# Designing a minibinder against a rosid pentatricopeptide repeat protein

The target was a pentatricopeptide repeat-containing protein from rosids, possibly a single domain of it.

Target sequence: MSDKNVLTWTAMVTGLAIHGRGKEAIRLLDLMRVCDVKPNAVTFSSLFSACCHAGLVEEGLGLFDNMKSKWDLEPNIQHYGCIVDLLGRAGHLNEAYEFIMGMPVKPDAILWRSLLSACNVHEDVVMVRRWGRSSSSYSQS

Starting binder sequence: PPRRRRRRRRRRRLLRQLARIYRLLLPIRRPLRREIRRLKASGDPGNPDEIREFEEIYDEAERLIRRVYRAIRELLR

Structure prediction before any mutation:
């Protein structure tokens, strides 16, 4: 019974996340609480995905902090990956690095690749702004 | 003139962005090297793909460091 309720709510969160409706997805978490439906690890994975797609950095960090304190859920490696991706996309590169270095679990290659990709993207934005093309095109000339 | 002042402000902003990336990339190499060493020392036969993945990340970090350094030098010219 309770598993079916959380699955239904999580499916709705996932649907909103896919369509970039991150704030609405976060409001569903509030409704889950009012309805006494406990979110699980998958619910939070969907919420962090919604935050990534919508660029909701402060909200995503707040949800992450609340996983343990409010919901007694230990974040898993995928949750950490979502936060690194969120921070990296937002250009908060030092914060993403500090987040990785502060993890209670050992970072995997996927986390490091996510940070490096973000560094690459933000370096490329600088190259486009300064020279009007990507760093690879500039480097060859 | 406002154009010249805007160009100088933009150049300074771009330099700060590149310097931030550069300062971040230098220390990233250490945990990557440490993990590569740990995986090689473990002797686990399932590790070769993981070692290769970390080595690729390390090599890409090295390439990006060189690109960022060159871009900083160009902006300072």
């Amino acid at each position: 019974m309770s598993d079916k309720n959380v699955l239904t709510w999580t499916a709705m969160v996932t649907g909103l996340a896919i369509h970039g409706r991150g704030k609405e997805a976060i409001r569903l978490l509030d409704l889950m609480r009012v309805c006494d439906v406990k979110p699980n690890a998958v619910t939070f994975s969907s919420l962090f995905s919604a935050c990534c797609h919508a660029g909701l950095v402060e909200e995503g960090l707040g949800l992450f902090d609340n996983m343990k304190s409010k919901w007694d859920l230990e974040p898993n490696i995928q949750h950490y990956g979502c936060i690194v991706d969120l921070l990296g996309r937002a250009g908060h590169l030092n914060e993403a690095y500090e987040f990785i270095m502060g993890m209670p679990v050992k970072p995997d290659a996927i986390l490091w690749r996510s940070l490096l990709s973000a560094c690459n993207v933000h370096e490329d934005v600088v190259m486009v702004r300064r020279w009007g093309r990507s760093s690879s095109s500039y480097s060859q000339s | 003139p406002p154009r010249r002042r805007r160009r100088r402000r933009r150049r300074r902003r771009l330099l700060r962005q590149l310097a931030r990336i550069y300062r971040l990339l230098l220390p990233i190499r250490r945990p990557l090297r440490r993990e590569i060493r740990r995986l090689k020392a473990s002797g686990d036969p399932g590790n070769p793909d993981e070692i290769r993945e970390f080595e690729e990340i390390y090599d890409e970090a090295e390439r990006l460091i060189r690109r960022v350094y060159r871009a900083i030098r160009e902006l300072l010219r």

All structures and effects described here came from a prediction model and may not reflect real binding.

## The polar contacts and their surroundings

Round 1 tried Arg67Trp. Arg67, in the binder's second helix, hydrogen-bonded to the target's Asn120 and formed a salt bridge with its Glu123. The mutant was predicted to be affinity-reducing and was dropped. Tryptophan lay against target Val125, Val128 and Arg129, while binder Leu14 changed partners. Nonpolar packing apparently could not replace the two polar links.

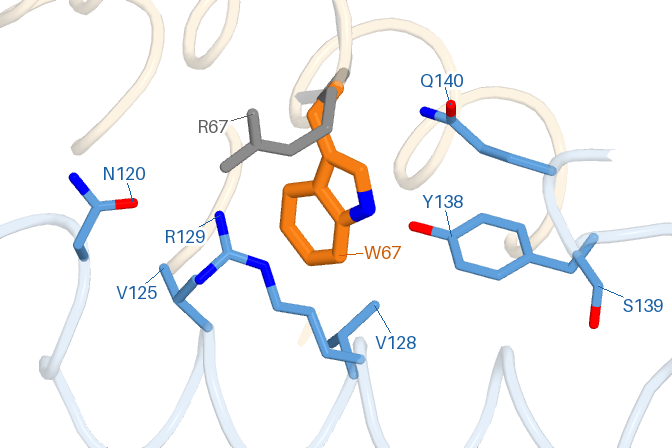
Arg67Trp near Asn120, Val125, Val128 and Arg129, with the old side chain gray, the new one orange and target residues blue. Only one of the repeated predictions is pictured each time, with dashes for its possible hydrogen bonds; the text follows the consensus of the predictions, so the two can differ.

Round 2 made Gln17Asp in the first helix, where glutamine rested on the target's Val126. This variant was predicted to bind worse than the parent. Aspartate kept that contact and paired with target Arg129, but binder Leu14, Val68 and Glu74 each lost a contact. The short side chain may have reached its partner at its neighbors' expense.

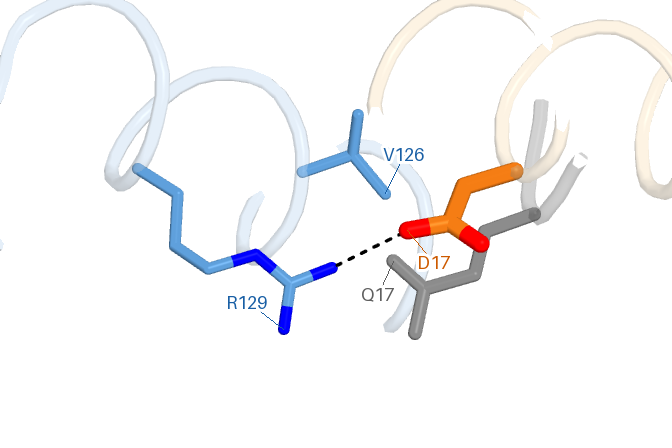
Gln17Asp beside target Val126 and Arg129.

Round 3 combined Glu60Ser/Arg67Asn. Glu60 lay against target Leu116, and both old residues hydrogen-bonded to Asn120. If tested, the pair would be expected to fall behind the parent. Ser60 made no lasting contact, and Asn67 only grazed the target. Both were probably too short, though their effects could not be separated.

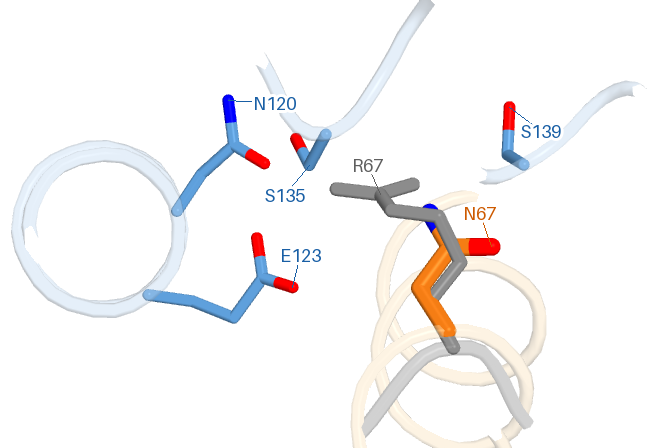
Arg67Asn with target Asn120, Glu123, Ser135 and Ser139.

Round 4 introduced Arg20Phe, at a first-helix position that just brushed the target's Asn94. The prediction classed it as strongly affinity-reducing. Phenylalanine settled against target Leu93 and Asn94, while binder Leu14 and Glu74 each lost a contact. These shifts did not explain so large a drop.

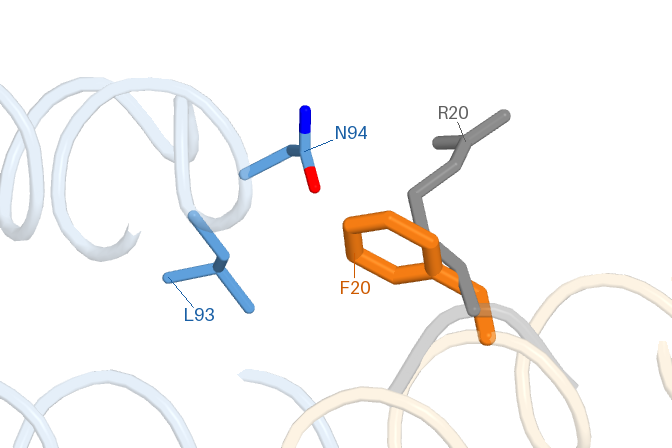
Arg20Phe beside target Leu93 and Asn94.

## Around Ala109 and Trp112

Round 5 paired Phe54Met/Ala61Ile in the second helix. Phe54 lay on the target's Asp108 and Ala109, and Ala61 on its Leu116. The modelled interface bound worse. Both replacements kept those partners, so the contacts gave no clear cause. Losing the ring or crowding position 61 might have been responsible.

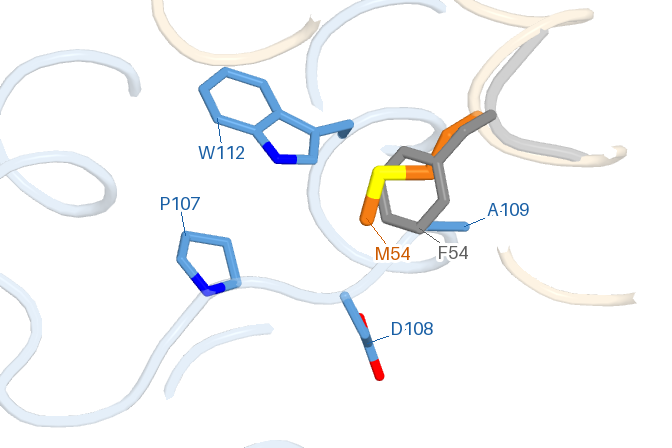
Phe54Met with target Pro107, Asp108, Ala109 and Trp112.

Round 6 changed the same phenylalanine alone, as Phe54Trp. In a test, it would be expected to finish about level with the parent, which was retained. Tryptophan added the target's Trp112 to its partners, but binder Glu60 and Leu75 lost contacts. The site seemed to have room for a larger ring without rewarding it.

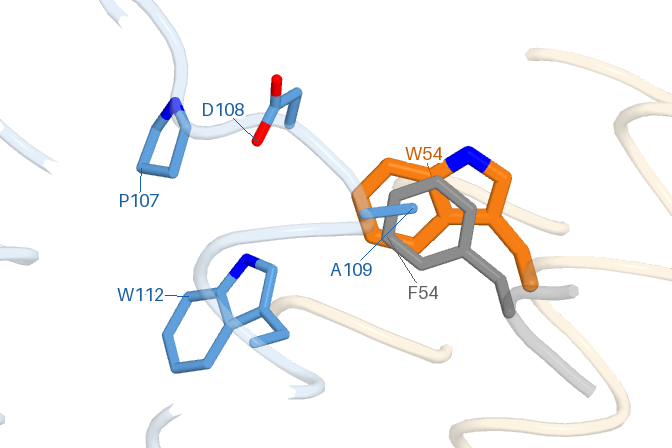
Phe54Trp with target Pro107, Asp108, Ala109 and Trp112.

Round 7 tried Pro31His in the first helix, where proline touched the target's Trp112. The mutant was predicted to be affinity-enhancing and became the parent. Histidine kept Trp112, reached Met101 and Tyr97, and hydrogen-bonded to the tyrosine. Elsewhere, binder Arg67 and Glu74 gained salt bridges, though some packing was lost. The ring probably covered this patch more fully, and removing proline may also have eased the helix.

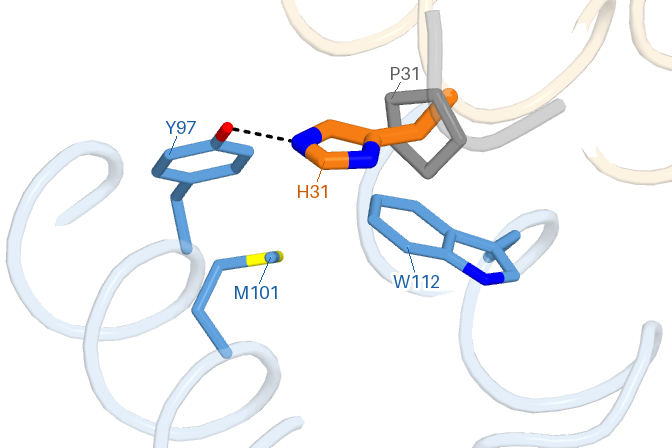
Pro31His with target Tyr97, Met101 and Trp112.

Round 8 made Leu32Tyr next door, replacing a leucine that also leaned on target Trp112. The variant was predicted to bind far worse. The model could not place it on the target with confidence, so no contacts could be read. A rigid ring with a polar tip may have fitted this nonpolar site poorly.

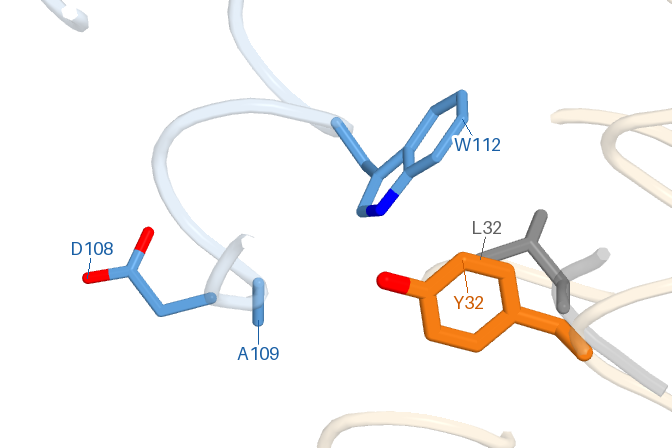
Leu32Tyr near target Asp108, Ala109 and Trp112.

Round 9 brought Glu53Gln, where glutamate only skimmed the target's Ala109 and Arg113. If tested, it would be expected to roughly match the parent, and it was not kept. Glutamine touched the same residues just as lightly, suggesting that the charge mattered little.

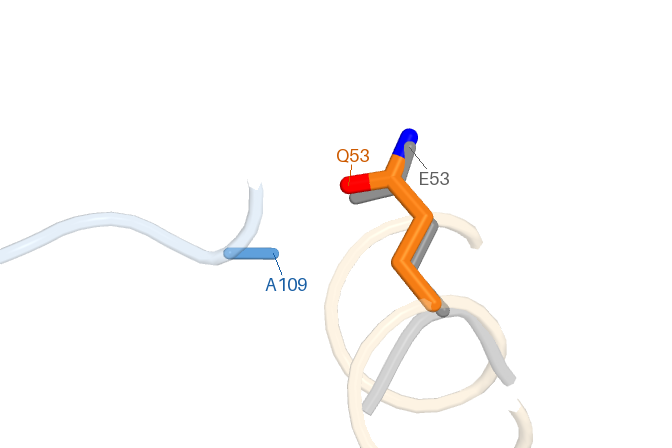
Glu53Gln beside target Ala109.

## Along the binder's second helix

Round 10 tried Ala71Ser, at an alanine resting on the target's Met127. The prediction classed it as affinity-enhancing, and it was carried forward. Serine kept Met127 and hydrogen-bonded to Glu123, so a small hydroxyl seemed to add a polar link without crowding. Binder His31 lost Tyr97 in this variant, suggesting that its hydrogen bond was dispensable.

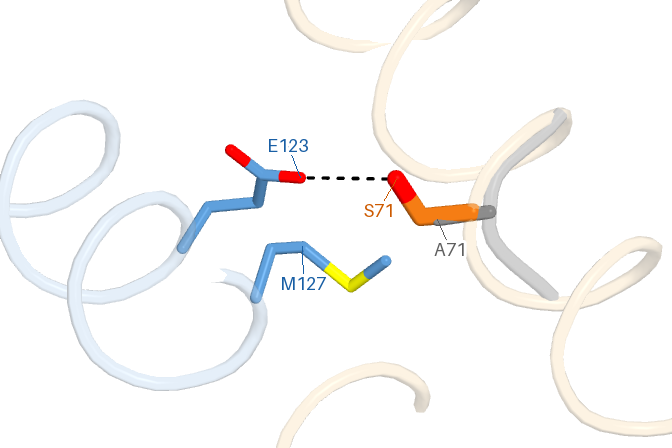
Ala71Ser with target Glu123 and Met127.

Round 11 combined Ile57Leu/Arg67Lys. Ile57 touched the target's Ala109 and Arg113, while Arg67 held Asn120 and Glu123. This variant was predicted to bind better and became the parent. Leucine extended its packing to Trp112 and Leu116. Lysine kept both polar links and added a salt bridge to Asp124. Unlike tryptophan or asparagine, it preserved a long, positive side chain facing these acids. Either change, or both, could have supplied the gain.

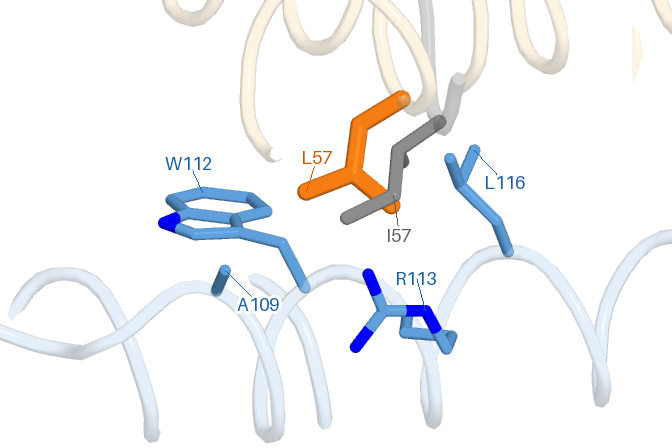
Ile57Leu with target Ala109, Trp112, Arg113 and Leu116.

Round 12 made Ile72Met, at a position with no stable target contact. A test would be expected to place it about even with the parent, so isoleucine stayed. Methionine did not engage the target either, which probably explained the indifference.

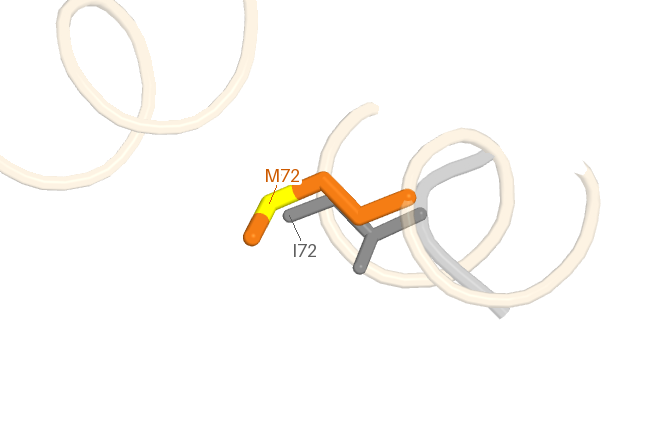
Ile72Met, with no target residue near enough to draw.

## The Trp112 face and Lys106

Round 13 tried Leu57Trp, replacing the leucine that spanned target Ala109, Trp112, Arg113 and Leu116. The mutant was computed to be affinity-reducing. Tryptophan held only Arg113 and Leu116, and binder Phe54 also lost Trp112. The bulky ring probably could not sit where the smaller aliphatic residues had.

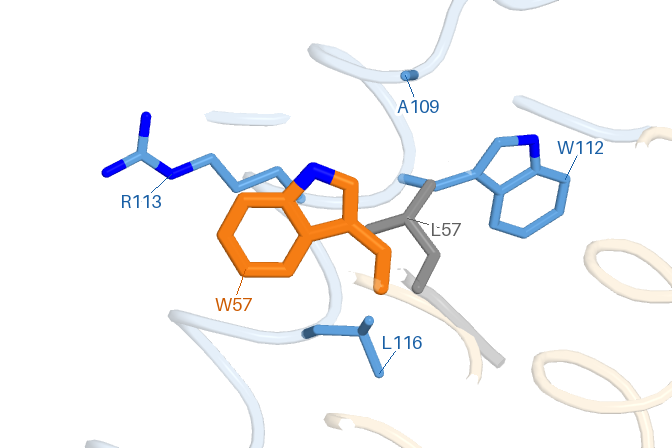
Leu57Trp with target Ala109, Trp112, Arg113 and Leu116.

Round 14 made Leu32Trp, again replacing the leucine on target Trp112. The interface was predicted to bind worse. Tryptophan touched Trp112 and Leu116, but binder Phe54 came away from Ala109 and Trp112. Both aromatics tried here seemed to fit less well than leucine, although size alone could not explain why tyrosine did more harm.

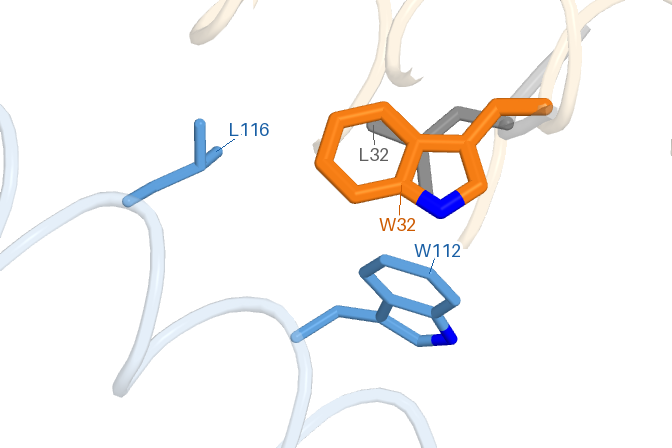
Leu32Trp with target Trp112 and Leu116.

Round 15 introduced Arg38Leu in the first helix, where arginine had no persistent contact in the parent. If tested, it would be expected to come out about level, and it was not adopted. Leucine also found no partner, so removing a positive charge near the target's Lys106 apparently achieved little.

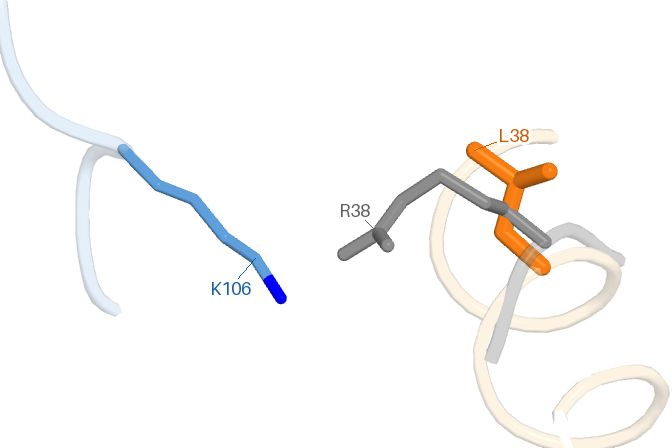
Arg38Leu near target Lys106.

## From His122 to Arg130, and the Lys106 loop

Round 16 tried Gln17Glu, at the glutamine on target Val126. The prediction classed it as affinity-neutral, and the parent stood. Glutamate kept Val126 and paired with Arg129, without the losses that aspartate had brought in an earlier parent. Its extra length may have helped, but neither salt bridge yielded an improvement.

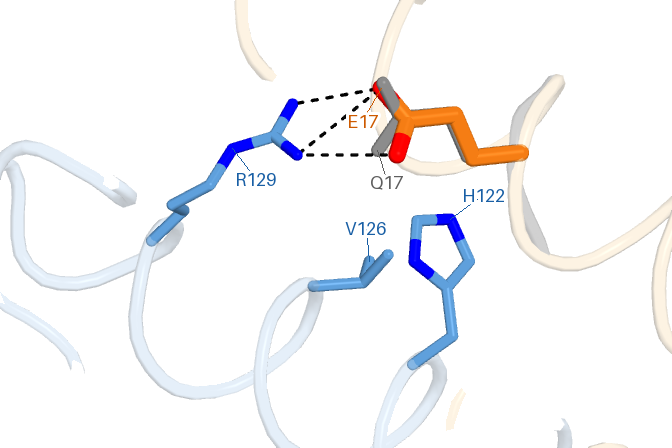
Gln17Glu with target His122, Val126 and Arg129.

Round 17 combined Ile21Val/Leu64Phe, one change in each helix. Ile21 lay on the target's His122 and Glu123, and Leu64 on its Asn120. The variant was predicted to bind far worse. Valine made only glancing contacts, phenylalanine spread across Cys119, Asn120 and Glu123, and binder Leu57 lost Leu116. A gap at one site, crowding at the other, or both could have been the cause.

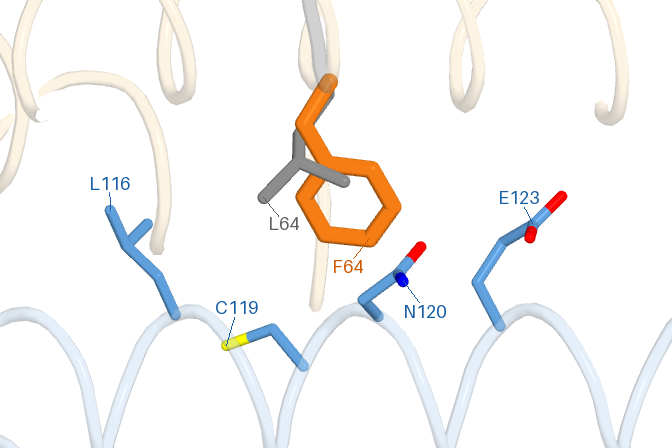
Leu64Phe with target Leu116, Cys119, Asn120 and Glu123.

Round 18 paired Leu14Glu/Ile21Pro in the first helix. Leu14 covered target Val126, Arg129 and Arg130, while Ile21 again started on His122 and Glu123. In a test, the pair would be expected to trail the parent. Glutamate formed a salt bridge with Arg130 but gave up Arg129, and proline touched Leu93, Cys119 and His122. Reduced nonpolar cover or a proline-strained helix might have contributed, but neither change was tried alone.

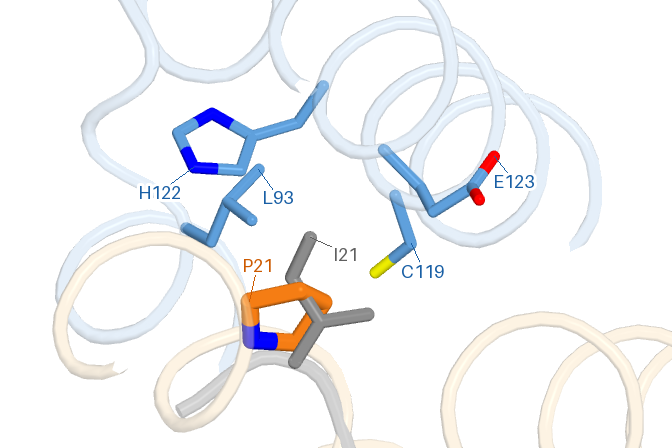
Ile21Pro with target Leu93, Cys119, His122 and Glu123.

Round 19 made Glu50Ala, at a second-helix glutamate that formed a salt bridge with Lys106 in a target loop. The mutant was predicted to be affinity-neutral and was not kept. Alanine lost the contact, while binder Arg38 came to rest against Lys106. This salt bridge apparently contributed little.

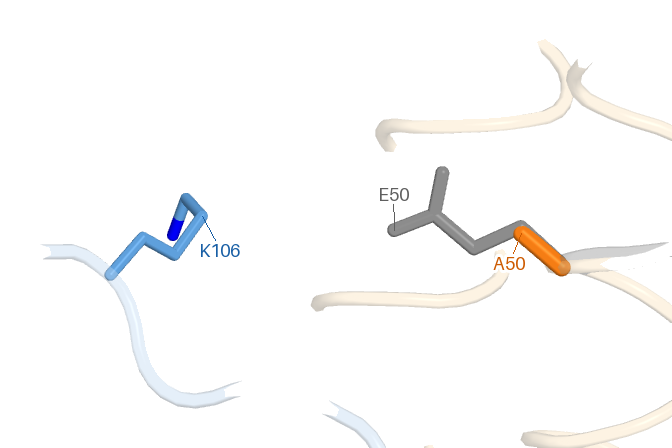
Glu50Ala near target Lys106.

## What the target favored

The best design came from round 11 and carried Pro31His/Ile57Leu/Arg67Lys/Ala71Ser. It was predicted to bind far better than the starting design, with a confidently modelled interface.

Final binder sequence: PPRRRRRRRRRRRLLRQLARIYRLLLPIRRHLRREIRRLKASGDPGNPDEIREFEELYDEAERLIRKVYRSIRELLR

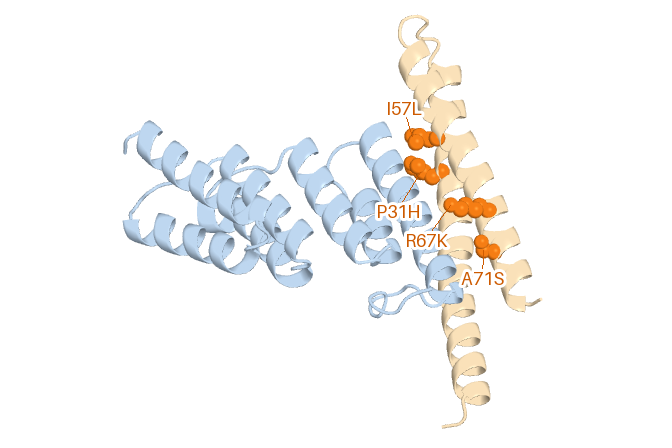
The final complex, with the target pale blue, the binder pale orange and side chains differing from the start as orange spheres.

The predictions favored close, mostly nonpolar packing over the target's Ala109, Trp112 and Leu116. On the binder, this meant leucine at 32 and 57, an aromatic ring at 54, and histidine at 31 reaching toward target Met101. Binder Ile28 also covered this face but was never varied. Leu14, Ile21, Ala61 and Leu64 were best left alone, although that evidence came only from paired changes.

The target's Asn120, Glu123 and Asp124 favored polar partners: a long, positive side chain at binder position 67 and a small hydroxyl at 71. Salt bridges from position 17 to target Arg129, or from 50 to Lys106, offered no predicted advantage, and the changes at 38, 53 and 72 mattered little.

The predictions argued against the bulky aromatics tried at binder positions 20, 32, 57 and 67, against aspartate at 17, and against shortening 60 and 67 together. Added contacts tended not to help when neighboring residues lost theirs.